Client: A phenylalanine on a target helix, beside a tyrosine and a nearby proline-valine loop, marks this site on a YbjN domain-containing protein from a Chloroflexaceae bacterium.

Target sequence: MDESSHEFDRHKNGHREASAELEAAMTMDENLNGLQAFDRLGEYLEANNWHPQRLPDKYVYRTVFRGTNGTFVCYAQIRTDAEQFVFYVLAPVKVPESQHMLVGEYLTRANYGMYIGNFEMDLSDGEVRYKSSFDFEDVELSDELIRNALWPAVRMMDKYLPGMFKCMYGGISPADAIEEIEG

Starting minibinder: MELAPFSIIEYPGTKLKYNKETNILVLFRGDYPVAVHLSDEFKEESDEIKDEIVRDNFEQLAKYVLRR

The predicted pose of the binder on its target:
Amino acid sequence: MDESSHEFDRHKNGHREASAELEAAMTMDENLNGLQAFDRLGEYLEANNWHPQRLPDKYVYRTVFRGTNGTFVCYAQIRTDAEQFVFYVLAPVKVPESQHMLVGEYLTRANYGMYIGNFEMDLSDGEVRYKSSFDFEDVELSDELIRNALWPAVRMMDKYLPGMFKCMYGGISPADAIEEIEG
Amino acid sequence: MELAPFSIIEYPGTKLKYNKETNILVLFRGDYPVAVHLSDEFKEESDEIKDEIVRDNFEQLAKYVLRR
Repeated sequence: MDESSHEFDRHKNGHREASAELEAAMTMDENLNGLQAFDRLGEYLEANNWHPQRLPDKYVYRTVFRGTNGTFVCYAQIRTDAEQFVFYVLAPVKVPESQHMLVGEYLTRANYGMYIGNFEMDLSDGEVRYKSSFDFEDVELSDELIRNALWPAVRMMDKYLPGMFKCMYGGISPADAIEEIEG
Repeated sequence: MELAPFSIIEYPGTKLKYNKETNILVLFRGDYPVAVHLSDEFKEESDEIKDEIVRDNFEQLAKYVLRR
């Protein structure tokens, strides 16, 4: 064997350094399109006056959208390793457990026929959100893809929020509330 | 867990009280309180943005909670 023995001893400490560098390099290679998409998402949100706030140590932007019928916290996320865009629009109120089935029916009726995104309710705590998402594996994330996923989500939450309140607080059945909005 | 008095925000000119600790907004129909639990995501905003969000959503909630 050659003088590599001494280099191996230094490589023990360098092994830990090299292993960390290798993990970082492999991670960056696997995430390159996703990382570029995250930067482009931020540029899009700034350029279009969404006033995004990046969450620390996450590939997520937080913003607030002011609709006609409510004001909504929103999250725009890139799952960099999976190359997925995910946009969430949060309803302003939680649904009490006693109303989970009532609002669940309302949201199910609203969802039926939607082409882009859908409502979700977390039955553990009553949070309601609209999710719009797509996979952009091997495709450069464009402003048009972002716009076309993002705007329907805020419009749908804003459109259907009044019916949710009518069901929760106004005594209106889910079927009637949907008919008022879609009829 | 007990609420501290300093956790409650009152909005002058309304019968609206918002408890920052519980994230509960209370609206009054006359003397009767109606409690609404706001999304936990509002707790992440600055106080100025929270006040704005609470006021904006109060107007929409009031249409349906106070109407009777």

How does the binder sit?

Consultant: One binder strand pairs with the target backbone at Lys94, a short helix lies against the target's sheet, and a longer helix reaches target Phe165 and Tyr169. All structures and binding effects here are model predictions, not experimental findings.

Client: The first round mutates the binder's glutamate 45 to leucine and arginine 68 to glutamine. What happens?

Consultant: The pair is predicted to be beneficial and becomes the running best. Leu45 gives up a salt bridge to target Arg62 but still rests against it, while position 68 has no lasting contact either way. Nonpolar packing may suffice at 45, though neither mutation is isolated.

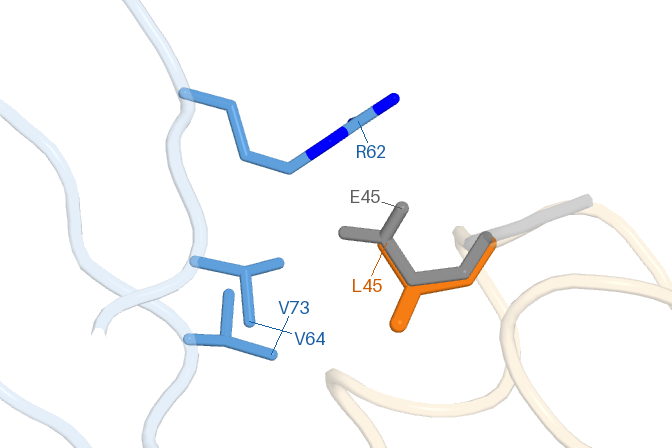
Glutamate 45 to leucine by target Arg62, Val64 and Val73, with old side chains gray, new ones orange and target residues blue. In every panel, a dashed line is a polar contact in that particular model; the text goes by what most predictions agree on, which may be fewer bonds.

Client: Histidine 37 to glycine, leucine 38 to glutamate and leucine 45 to phenylalanine?

Consultant: This scores far below the running best, with no reliable binding pose. Binder His37 supplies the backbone pairing with target Lys94, and flexible glycine may loosen that strand.

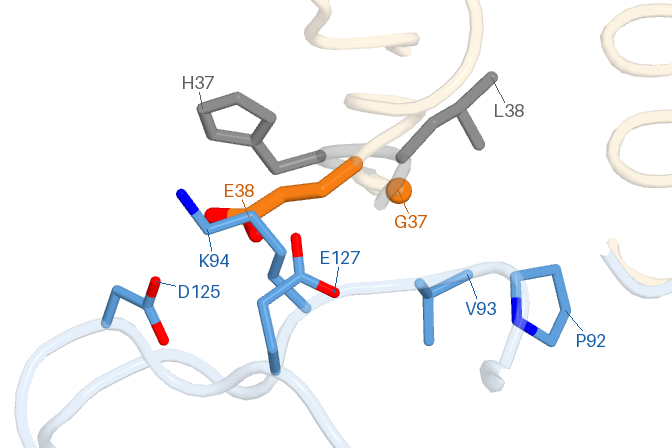
Histidine 37 to glycine and leucine 38 to glutamate, overlaid on the earlier pose near target Pro92, Val93 and Lys94.

Client: What about valine 36 to tyrosine with glutamate 41 to isoleucine?

Consultant: They are predicted to be strongly deleterious, leaving the placement uncertain. Binder Val36 fits against target Val93 and Tyr169, where a ring may be too large. Branched isoleucine might also fit poorly where Glu41 meets target Tyr75 and Leu90.

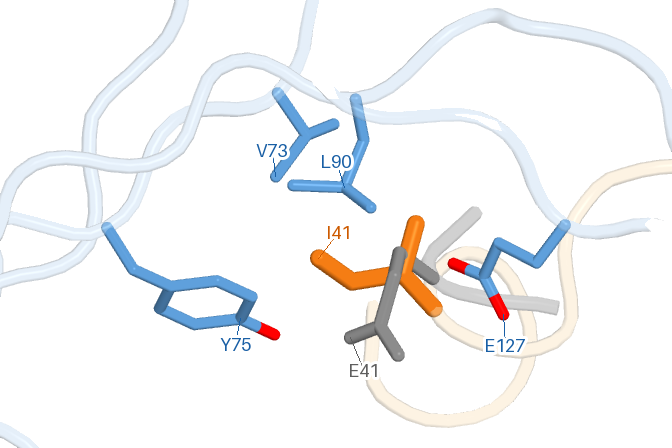
Glutamate 41 to isoleucine near target Val73, Tyr75 and Leu90.

Client: Glutamate 41 to tyrosine, glutamate 52 to arginine and aspartate 56 to glutamate?

Consultant: The trio scores far below the running best and has no dependable pose. Binder Glu52 forms a salt bridge with target Arg66, so arginine could turn attraction into repulsion. Bulk at 41 is another suspect.

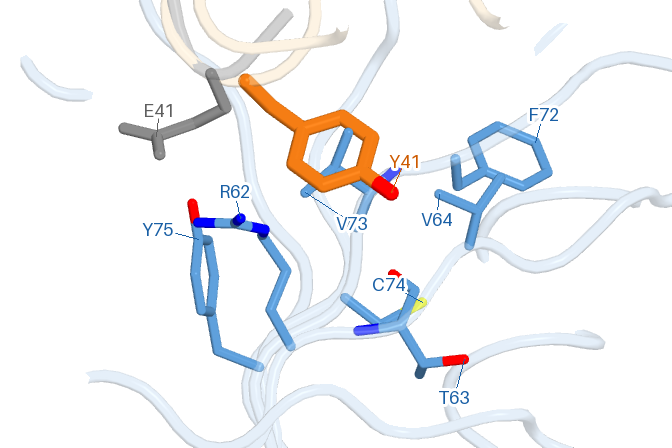
Glutamate 41 to tyrosine, overlaid on the earlier pose near target Arg62, Val73 and Tyr75.

Client: How do leucine 38 to arginine and aspartate 40 to serine fare?

Consultant: The predicted effect is strongly deleterious, and the docking becomes unclear. Serine cannot keep Asp40's salt bridge to target Lys94, and arginine brings positive charge near that same lysine.

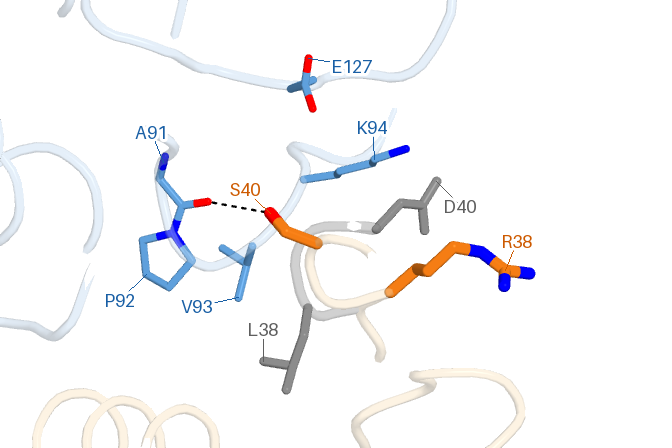
Leucine 38 to arginine and aspartate 40 to serine near target Pro92, Lys94 and Glu127.

Client: Histidine 37 to glutamate with glutamine 60 to histidine?

Consultant: These are predicted to be neutral and are not kept. Glu37 preserves the backbone pairing and adds a salt bridge to target Lys94. His60 lies against target Asn69 and Gly70 but loses a hydrogen bond to the target's Thr68 backbone, so gain and loss may cancel.

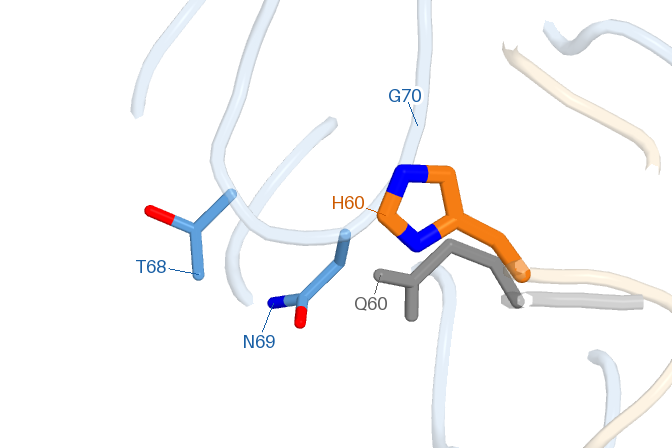
Glutamine 60 to histidine beside target Thr68, Asn69 and Gly70.

Client: Isoleucine 53 to glutamine, tyrosine 64 to leucine and glutamine 68 to tyrosine?

Consultant: That round scores far below the running best, without a trustworthy pose. Binder Ile53 covers target Val64 and Thr71, and binder Tyr64 lies on target Phe165 and Lys166. A polar group at 53 and a missing ring at 64 could each weaken the packing.

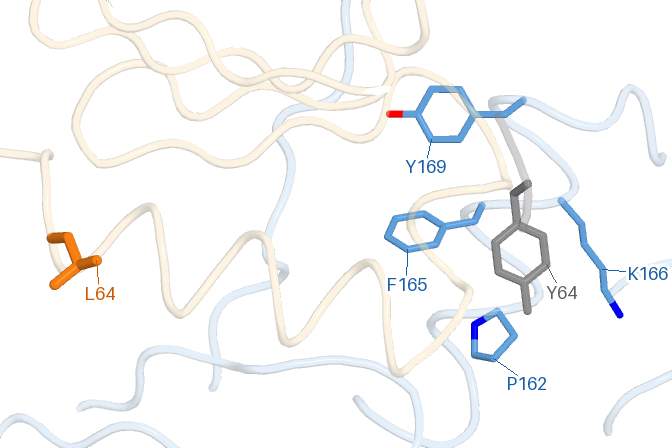
Tyrosine 64 to leucine, overlaid on the earlier pose near target Pro162, Phe165 and Lys166.

Client: And glutamate 41 to methionine with leucine 61 to valine?

Consultant: The prediction is neutral, so the running best stands. Met41 stays against target Tyr75 and Leu90 without glutamate's hydrogen bond, suggesting that bond is dispensable. Val61 keeps target Phe165 and also touches Tyr169.

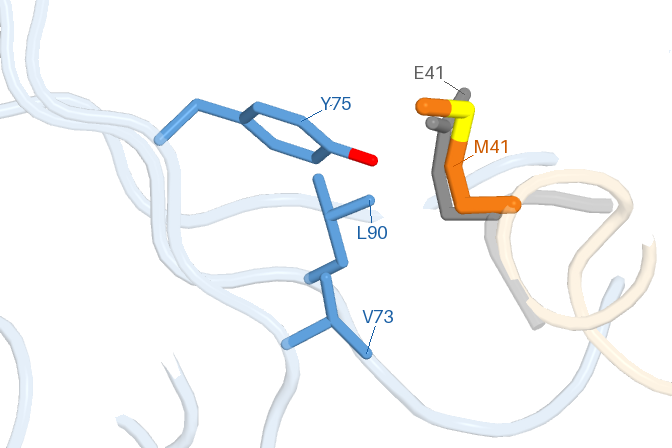
Glutamate 41 to methionine near target Val73, Tyr75 and Leu90.

Client: Asparagine 57 to glutamine and leucine 61 to glutamate?

Consultant: Together they score far below the running best, and no clear pose emerges. Glutamate puts charge where Leu61 meets target Phe165, which is probably costly. The longer glutamine may also miss Asn57's hydrogen bond to the target's Thr71 backbone.

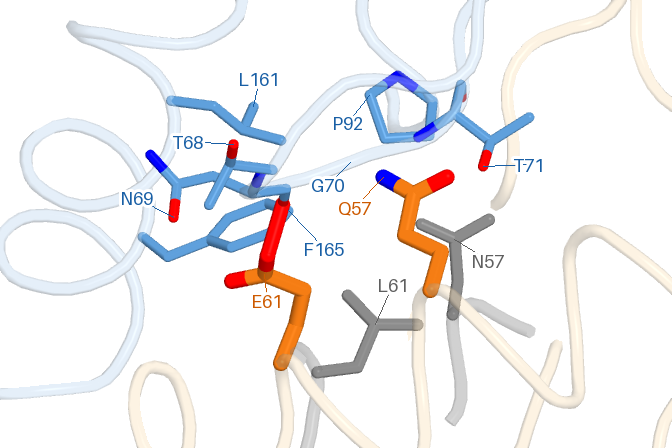
Asparagine 57 to glutamine and leucine 61 to glutamate near target Thr71, Pro92 and Phe165.

Client: What follows from histidine 37 to tryptophan and leucine 38 to valine?

Consultant: The pair is predicted to be strongly deleterious, with no settled placement. Tryptophan may crowd the pairing at target Lys94. Binder Leu38 only grazes the target, so any harm from valine might come through the binder's own fold.

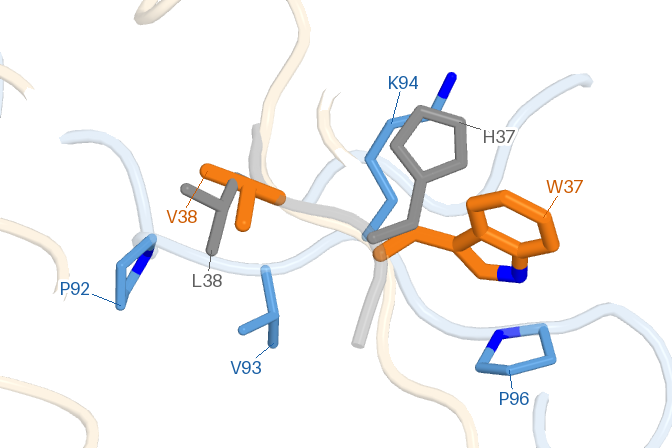
Histidine 37 to tryptophan and leucine 38 to valine near target Pro92, Val93 and Lys94.

Client: Arginine 29 to leucine with glutamate 44 to tyrosine?

Consultant: These are predicted to be neutral and are set aside. Position 29 still only brushes target Tyr169. Tyr44 leans on target Arg62, which glutamate scarcely reaches, but that extra contact brings no evident gain.

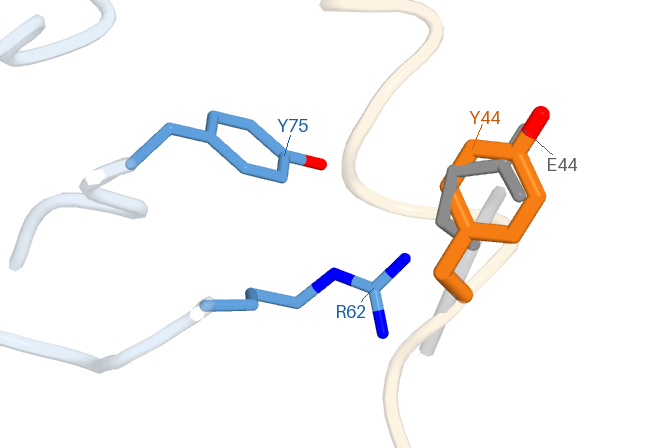
Glutamate 44 to tyrosine near target Arg62 and Tyr75.

Client: Aspartate 40 to tyrosine and isoleucine 53 to asparagine?

Consultant: The variant scores far below the running best and lacks a convincing pose. It removes both the charge facing target Lys94 and the nonpolar cover over target Val64 and Thr71. Either loss could matter.

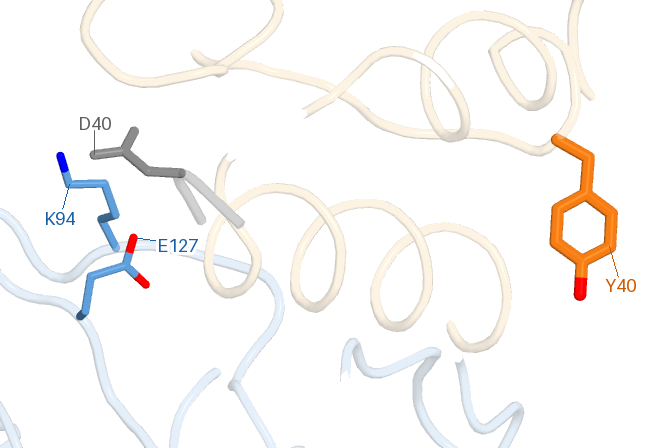
Aspartate 40 to tyrosine, overlaid on the earlier pose near target Lys94 and Glu127.

Client: How about leucine 38 to phenylalanine with leucine 61 to arginine?

Consultant: A strongly deleterious effect is predicted, and the pose is unresolved. Like glutamate earlier, arginine places charge against target Phe165, although the ring at 38 may share responsibility.

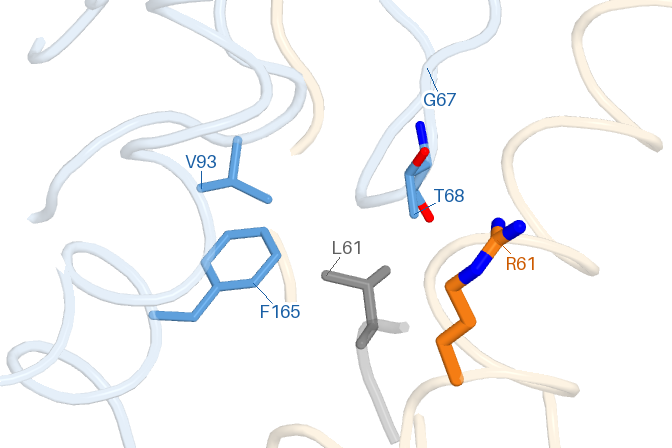
Leucine 61 to arginine, overlaid on the earlier pose near target Val93 and Phe165.

Client: Isoleucine 53 to tyrosine, asparagine 57 to arginine and tyrosine 64 to glutamate?

Consultant: This scores far below the running best, with no reliable docking. All three sit on the binder helix's contact face. Larger residues may crowd the area around target Thr71, while glutamate removes the ring lying on target Phe165.

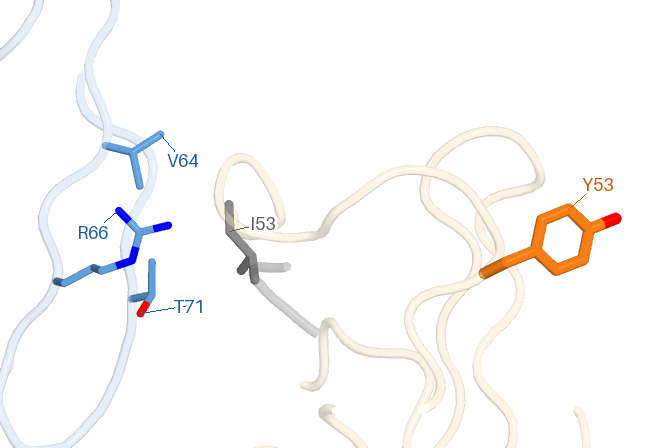
Isoleucine 53 to tyrosine, overlaid on the earlier pose near target Val64, Arg66 and Thr71.

Client: Histidine 37 to aspartate with asparagine 57 to valine?

Consultant: The pair is predicted to be strongly beneficial and becomes the running best. Asp37 retains histidine's backbone pairing with target Lys94. Val57 trades the hydrogen bond to target Thr71 for packing against target Pro92, Val93 and Phe165. A compact nonpolar side chain plausibly suits this hydrophobic patch, though the two mutations cannot be separated. Binder residues 39 and 40 also lose their hydrogen bonds to target Glu127.

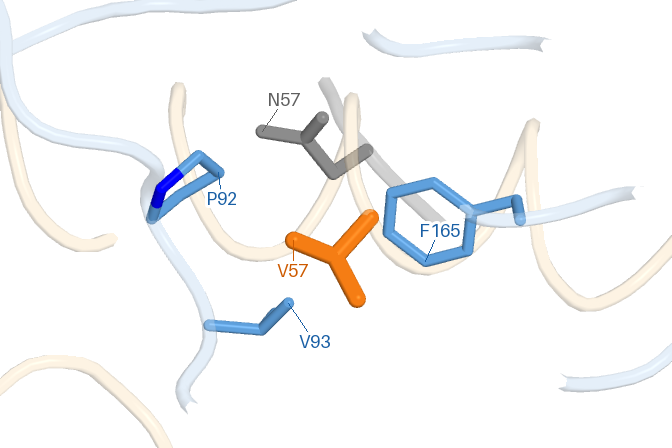
Asparagine 57 to valine by target Pro92, Val93 and Phe165, with the old binder overlaid on the new pose.

Client: Glutamate 52 to lysine and isoleucine 53 to proline?

Consultant: They score far below the new running best, and the placement is doubtful. Lysine reverses the charge facing target Arg66, and proline probably distorts the binder helix where Ile53 touches target Thr71.

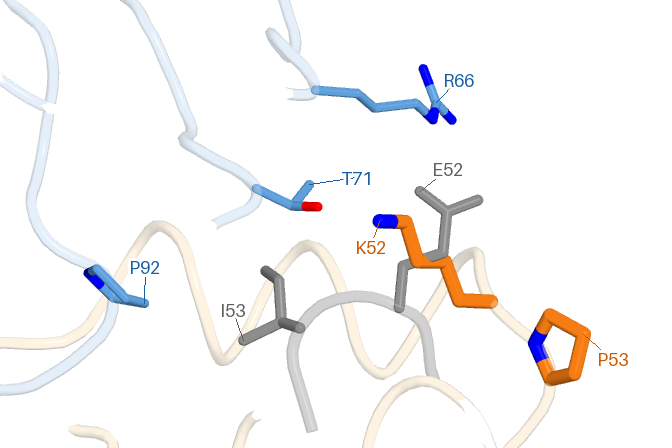
Glutamate 52 to lysine and isoleucine 53 to proline, overlaid on the earlier pose near target Arg66 and Thr71.

Client: Serine 39 to valine, glutamine 60 to leucine and leucine 66 to arginine?

Consultant: This scores above the running best and replaces it. Val39 keeps the backbone hydrogen bond to target Pro92 and adds contact with target Leu90. Position 60, by now touching target Phe165, extends as leucine to target Leu161 and Pro162. Binder residue 66 stays off the interface. Broader nonpolar packing is a likely explanation, with no single mutation isolated.

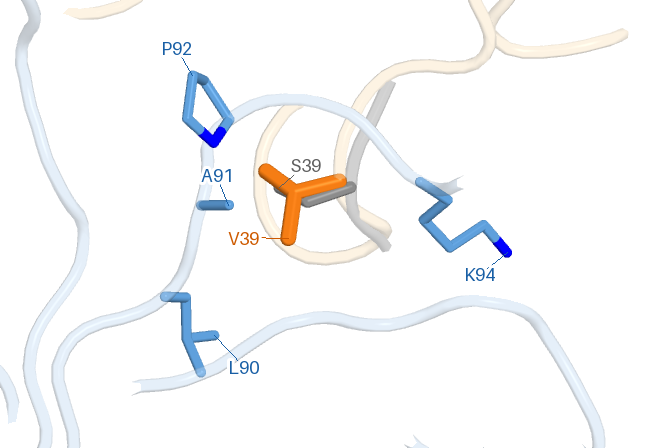
Serine 39 to valine near target Leu90, Pro92 and Lys94.

Client: Which design is best overall?

Consultant: That one, which scores far above the start and has a confidently predicted interface. It carries Asp37, Val39, Leu45, Val57, Leu60, Arg66 and Gln68.

Its sequence: MELAPFSIIEYPGTKLKYNKETNILVLFRGDYPVAVDLVDEFKELSDEIKDEIVRDVFELLAKYVRRQ

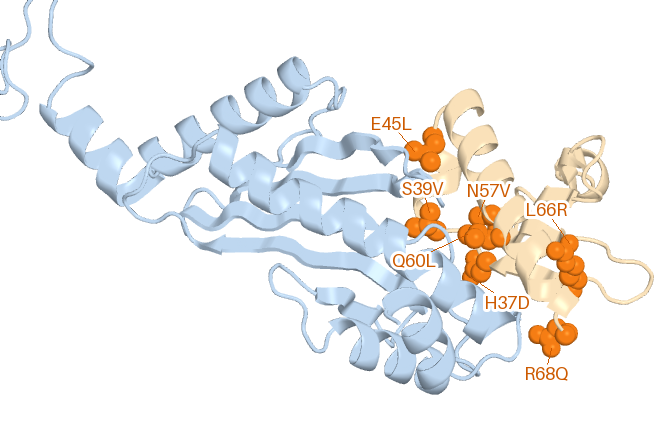
The final complex, with the target pale blue, the binder pale orange and side chains that differ from the start as orange spheres.

Client: So what does this target want from a binder?

Consultant: The predictions favor nonpolar cover around target Phe165, Tyr169 and the Pro92 loop: valines at binder positions 36, 39 and 57, leucine at 60, leucine or valine at 61, and the Tyr64 ring. They favor backbone pairing from 37 and 39 to target Lys94 and Pro92. Over the target's sheet, they favor glutamate or methionine at 41, leucine at 45 and isoleucine at 53. Acids at 40 and 52 complement target Lys94 and Arg66.

The warnings all come from combined mutations, so they are tentative. Avoid charge at 61, positive residues at 52, long side chains at 57, rings at 36 or 41, and glycine or tryptophan at 37. Leave Leu38, Asp40, Ile53 and Tyr64 in place, since every variant replacing one of them scores far lower.